Mutating a minibinder against a YbhB/YbcL family protein

A tryptophan on one of the target's helices stands out at this site, with aliphatic side chains around it and charged residues farther along the surface. The target is a YbhB/YbcL family Raf kinase inhibitor-like protein from Methanomicrobiales, possibly a single domain of it, and the binder is a helical minibinder of 92 residues. Every structure here, and every gain, loss or lack of effect, is estimated by computation and not measured.

Target sequence: MPKLTVKLDFEDFPEVYTCKGANRSPPIRVEGILPNIKSLAILATTSPEEGPAKVAWLLWNLPPVSLIPEGFPAGEEVESPLHAVQGTNDFGNIGYRGPCPKPGEGEAYLFRVYALDLDLALPPGATWEEMIRAMQGSLNQSGEVIAFATG

Starting binder: MKTLDELVREALRLIRKMSRKKKKDDRDFEELYRIFKKIRKGLRKTDRREYLRYLAKLKMAKFRLALFYDENGEELAEELVDFLIDVIEEPQ

The predicted pose of the binder on its target:
Amino acid sequence: MPKLTVKLDFEDFPEVYTCKGANRSPPIRVEGILPNIKSLAILATTSPEEGPAKVAWLLWNLPPVSLIPEGFPAGEEVESPLHAVQGTNDFGNIGYRGPCPKPGEGEAYLFRVYALDLDLALPPGATWEEMIRAMQGSLNQSGEVIAFATG
Amino acid sequence: MKTLDELVREALRLIRKMSRKKKKDDRDFEELYRIFKKIRKGLRKTDRREYLRYLAKLKMAKFRLALFYDENGEELAEELVDFLIDVIEEPQ
Repeated sequence: MPKLTVKLDFEDFPEVYTCKGANRSPPIRVEGILPNIKSLAILATTSPEEGPAKVAWLLWNLPPVSLIPEGFPAGEEVESPLHAVQGTNDFGNIGYRGPCPKPGEGEAYLFRVYALDLDLALPPGATWEEMIRAMQGSLNQSGEVIAFATG
Repeated sequence: MKTLDELVREALRLIRKMSRKKKKDDRDFEELYRIFKKIRKGLRKTDRREYLRYLAKLKMAKFRLALFYDENGEELAEELVDFLIDVIEEPQ
């Protein structure tokens, strides 16, 4: 299965994209999208120094673009900056939750992008488990990128 | 000598194999534990940022593995990934 190349413009989170700043979703660059792809989905996790990763952001039915713009607002369905349907993260919210490390600690934040050959018929507010189940059979490509935040 | 990336790929392949089996195979668990200890040894030699990078990749593995299982396969993959994390995080 061919991979996507997923890139960020940073390795260390600018404050604007974290809980200490505007909590704005960052731009995400995607290369290698095949012609048959109908939509993109994102699963983002935040990983503290100890303990399990938590899903911090999930969305689907993005158009298959090479630049996913910054600044997706909270909410179930959004039309700006691009159309997307958003799910419920592990913090109980629908929308992007940036890294939020404790003072003096580091946190790894991972964006995984999935390329699908169809749009998902998944209601907004779904959990990551539901999104993963809905993607089965339609996934053609994936890729990931990691950046870091310090408290 | 295997690199850390090679060991992680080997562990994930074995987890996938184990999750597909109808019966437990103790030899698979023994092999997985040996691989996990090697990963831990390798990770303890890396700097803090590389440690966190690899740990995040490993913690993401349950989501990658869940794409290939029925509804119940996710539980086993999660248990095996959690076991890996526990081995890595054991105090010395």

The binder meets the target mainly through its third helix. At one end, binder R48, R49 and R53 form salt bridges with target E49, D12 and E11. In the middle, binder M60 lies against target L43, L110 and R112, and binder R64 sits by target R112 and E144. Binder F63 reaches the tryptophan, W128, while binder L67 rests among target Y114, I132, M135 and L139. All mutations are in the binder, and each trial is compared with the working design, which begins as this starting sequence.

The first trial, R49E, is expected to hurt. Binder R49 pairs with target D12 and lies against F148, whereas the glutamate variant cannot be placed reliably on the target. The likely cause is the charge reversal, which removes a salt bridge and brings an acid toward the target's acidic E11 and D12.

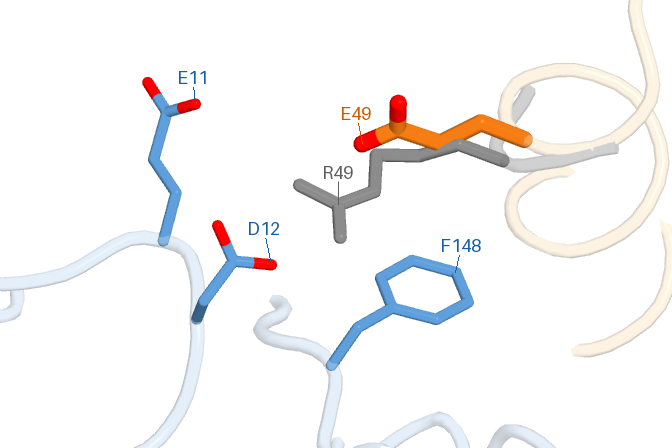
R49E near target E11, D12 and F148, with the old side chain in gray, the new one in orange and target residues in blue. Throughout, dashed lines are the polar contacts of just the one model drawn; the discussion ignores those that don't recur across predictions.

A56N/L67W is expected to hurt badly. Binder A56 only grazes target S47, A108, L110 and I146, and binder L67 fits among the hydrophobic residues around I132. With both enlarged, no dependable binding arrangement emerges. Asparagine may be too big or polar for its place, or tryptophan too bulky, but the pair does not tell us which.

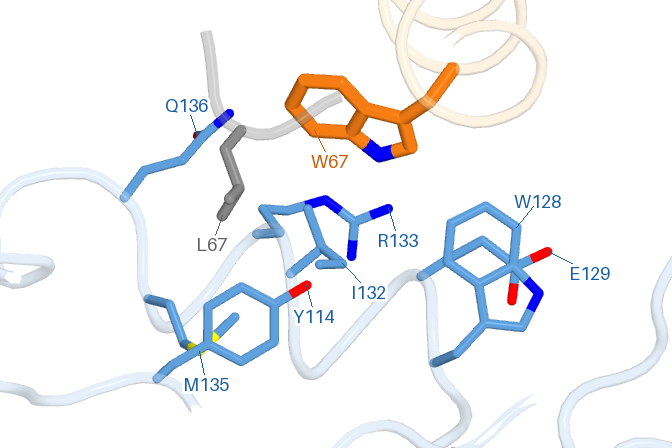
L67W, with the variant laid onto the earlier design's pose, near target Y114, W128, I132 and M135.

With K57H/F63L, the mutations are expected to hurt. Binder K57 touches target I146, and histidine adds L110 and a hydrogen bond to E144. Binder F63 spans target L43, T45, V55 and W128, of which leucine keeps only W128. The binder also shifts, drawing its M60 away from target L110 and R112 and toward T45. Weaker central packing may outweigh the new hydrogen bond, though neither mutation is tested alone.

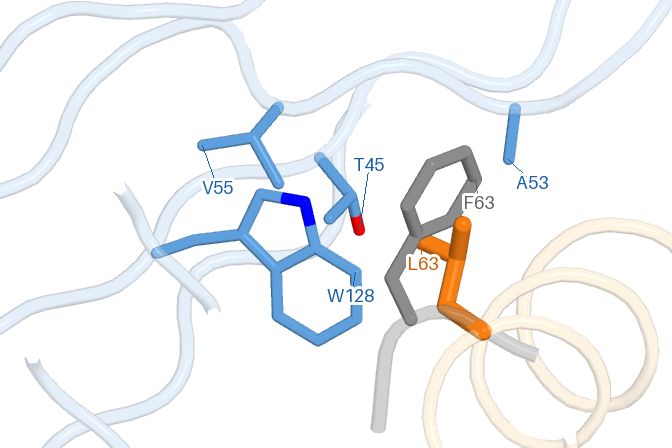
F63L, with the old binder laid onto the new pose, beside target T45, A53, V55 and W128.

The next trial, K37R/R64E, is expected to help. Position 37, on the second helix, has no lasting contact with the target as either residue. Binder R64 pairs with target E144 but also lies close to the positive R112. Glutamate gives up the E144 pairing and forms a salt bridge with R112 itself. Turning repulsion into attraction is the likeliest explanation, although K37R comes along with it. Both mutations enter the working design.

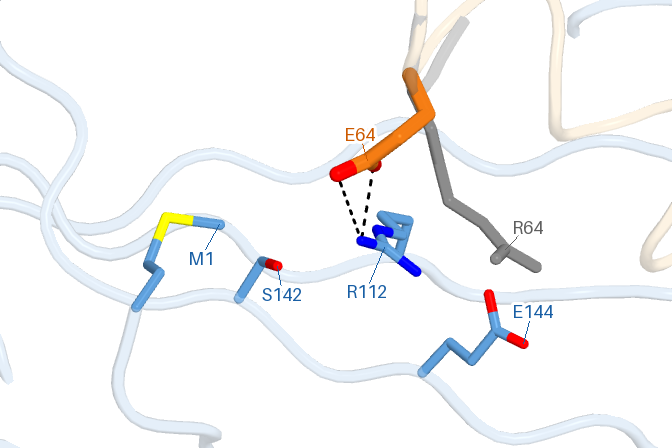
R64E with target M1, R112, S142 and E144.

L67I is expected to make little difference. Binder L67 now contacts target I132, M135 and L139, with a backbone hydrogen bond to Q136. Isoleucine retains only I132 and L139, which suggests that a hydrophobic side chain of the same size can do the job without every one of those contacts. The working design keeps leucine.

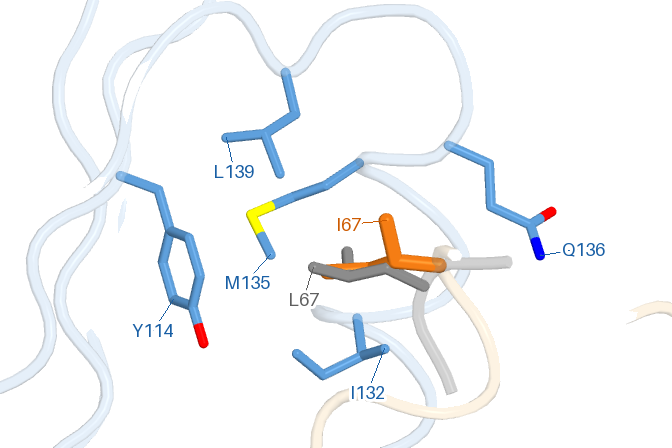
L67I among target Y114, I132, M135, Q136 and L139.

I85H, on the fourth helix, is expected to hurt. Neither residue makes persistent contact with the target. Elsewhere, binder K62 gains target W128 and binder M60 loses L43. Histidine might disturb the binder's own packing, but the contacts give no clear explanation.

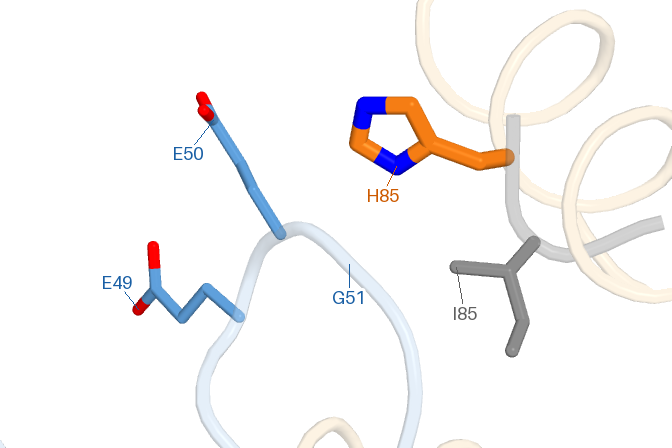
I85H and target E49, E50 and G51.

For L52I/L67I, the expected effect is about neutral. Binder L52 leans on target E49, while isoleucine at that position meets F148 instead. I67 behaves as it does alone, holding I132 and L139. Since L67I is itself neutral, position 52 appears to tolerate the swap too. Neither mutation is kept.

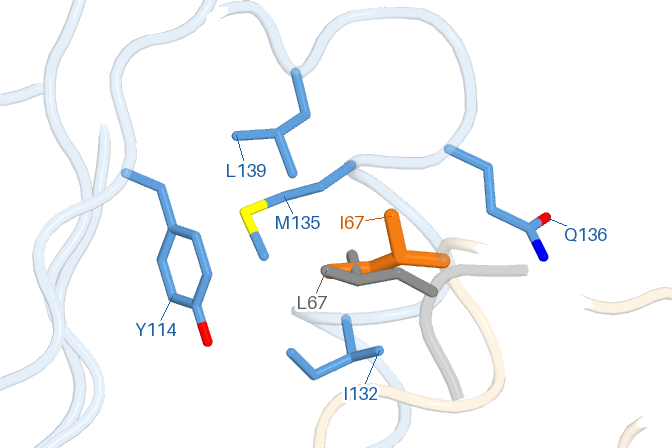
L67I, from the double mutant, with target Y114, I132, M135, Q136 and L139.

A56K/E64V is expected to hurt severely. The modelling finds no convincing placement for this variant. Valine cannot make the salt bridge from binder E64 to target R112, and lysine puts a long, charged chain where alanine just brushes target L110 and I146. Either could be responsible. Both enlargements of A56 have now fared very poorly, but each has had a second mutation alongside.

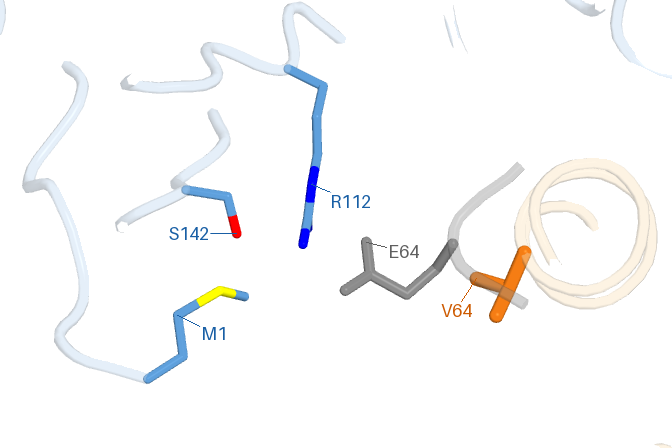
E64V, with the variant laid onto the earlier design's pose, near target M1, R112 and S142.

The pair K57Y/F68I is expected to hurt. Tyrosine keeps the contact of binder K57 with target I146 and also lies against E144, though it has no positive charge to offer that acid. Binder F68 lightly touches target Q136, and isoleucine loses even that. Binder M60 again lets go of L43 as K62 gains W128. These modest changes do not single out a cause.

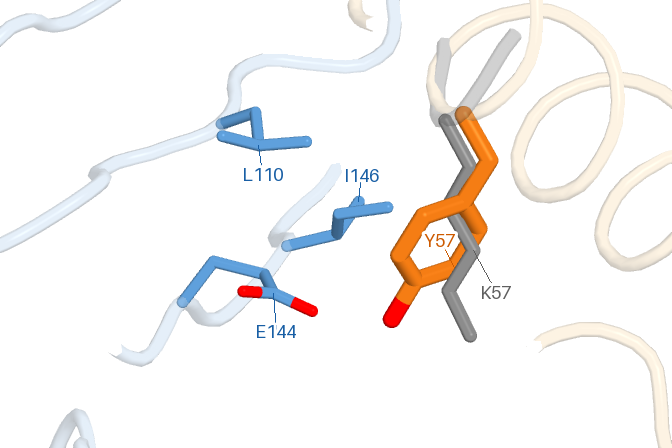
K57Y beside target L110, E144 and I146.

E64R/L67R is expected to hurt a great deal. The complex can no longer be modelled with confidence. Arginine at 64 replaces a salt bridge to target R112 with a like charge, and arginine at 67 brings charge into the hydrophobic patch of I132, M135 and L139. The starting binder carries R64 and still finds its place, so L67R probably adds damage of its own.

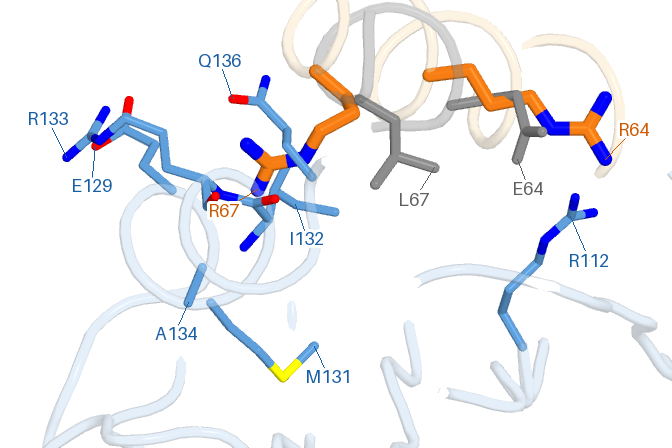
L67R and E64R, with the variant laid onto the earlier design's pose, near target R112, I132, R133 and Q136.

In the following trial, K59M/E74L is expected to hurt. Binder K59 donates hydrogen bonds to the backbone of target P48 and G51 and touches A53. Methionine has no amino group and keeps only the A53 contact. Binder E74, on the fourth helix, forms a salt bridge with target R133 while sitting near the like-charged E129. Leucine removes both interactions and rests against W128 and E129. The lost polar bonds plausibly cost more than the added packing returns, though the two mutations cannot be separated.

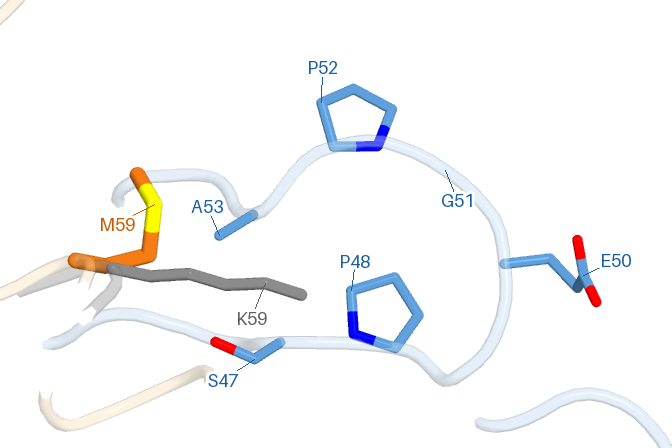
K59M beside target S47, P48, E50, G51, P52 and A53.

L52F/K57S is expected to leave things much as they are. Phenylalanine lies against target E49 just as binder L52 does. Serine gives up the contact of binder K57 with target I146 but forms a hydrogen bond to E144. Both positions seem to allow some variety, unless opposing effects cancel. The pair is not carried forward.

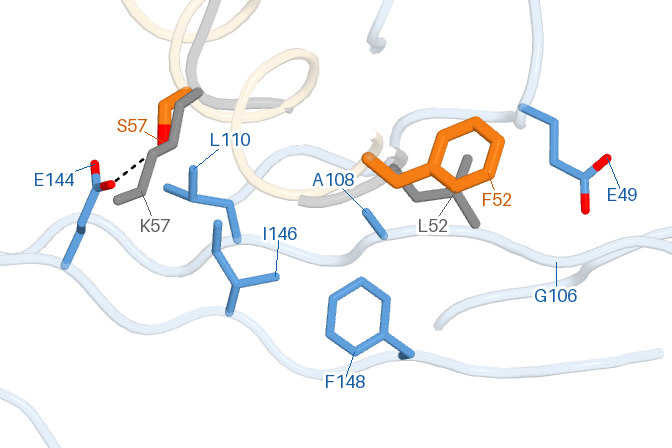
L52F and K57S with target E49, G106, L110, E144, I146 and F148.

On its own, F63I is expected to help. Isoleucine holds target L43 and W128 while giving up the ring's contacts with T45 and V55. Elsewhere, binder F68 reaches target L139, binder R48 settles against E49, and binder E74 is no longer close to E129. A compact, branched side chain may let the helix seat better. Smaller size is not a sufficient rule, since leucine here, combined with K57H, loses L43 and fares worse. I63 joins the working design.

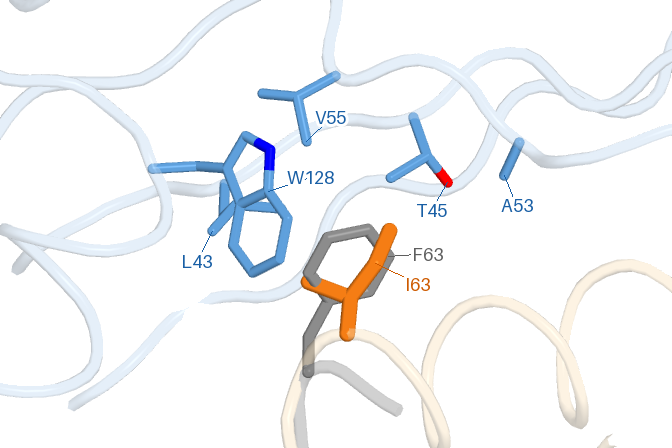
F63I among target L43, T45, A53, V55 and W128.

R53L/E64R is expected to hurt markedly. Leucine preserves the contacts of binder R53 with target I146 and F148. Binder E64 by now has a hydrogen bond to target Y114 as well as its salt bridge to R112, and arginine loses both, returning to E144 with R112 uncomfortably near. Binder F68 also loses target L139. This agrees with the earlier case for an acid at 64, although removing the charge at 53, near target E11, may contribute.

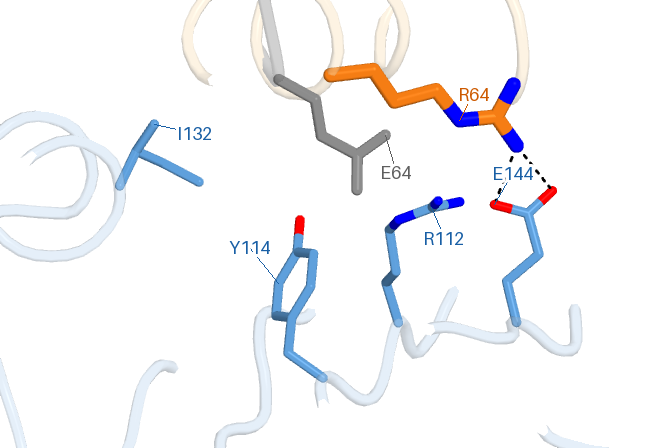
E64R with target R112, Y114, I132 and E144.

A66P/E89R is expected to help. Binder A66, at the end of the third helix, touches target R133 and makes a backbone hydrogen bond to Q136. Proline keeps both and adds I132, while neighboring binder L67 trades L139 for Q136. Binder E89 only skims target G51, whereas arginine hydrogen bonds to the backbone of E49 and lies along E50. A positive residue should suit that acidic loop, and proline may firm up the helix end, but their shares are unknown. Both are kept.

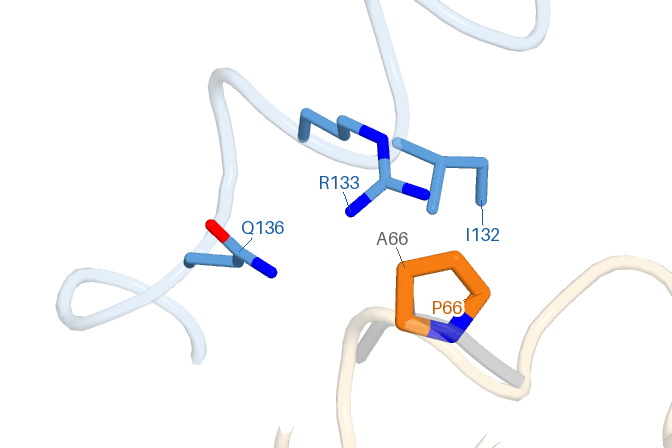
A66P beside target I132, R133 and Q136.

The best design overall carries K37R/F63I/R64E/A66P/E89R. Its modelled interface is confident, and it is predicted to be a large improvement on the start.

Final binder: MKTLDELVREALRLIRKMSRKKKKDDRDFEELYRIFRKIRKGLRKTDRREYLRYLAKLKMAKIELPLFYDENGEELAEELVDFLIDVIREPQ

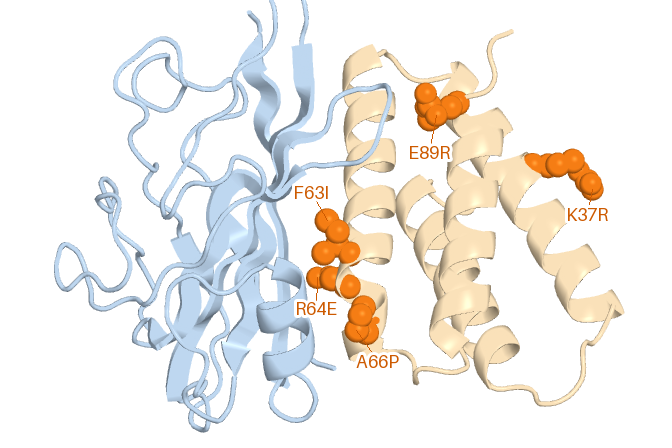
The whole final complex, with the target in pale blue, the binder in pale orange and side chains that differ from the start as orange spheres.

For this target, the predictions favor a helix with a hydrophobic middle and charges matched to the surface around it. Binder M60 covers target L110, isoleucine is preferred to phenylalanine at 63 beside W128, and leucine or isoleucine suits 67 against I132. Position 64 favors glutamate, facing target R112 and Y114. The acidic side calls for positive residues, most clearly binder R49 at target D12, with R48 and R53 pairing with E49 and E11.

With less certainty, because the evidence comes from paired mutations, the predictions favor a small residue at 56, lysine at 59 for the target's loop backbone, glutamate at 74 for R133, and proline at 66 together with arginine at 89. Position 52 accepts several hydrophobic side chains. The changes to avoid are an acid at 49, histidine at 85 despite its lack of target contacts, and probably arginine or valine at 64 and a bulky or charged residue at 56 or 67.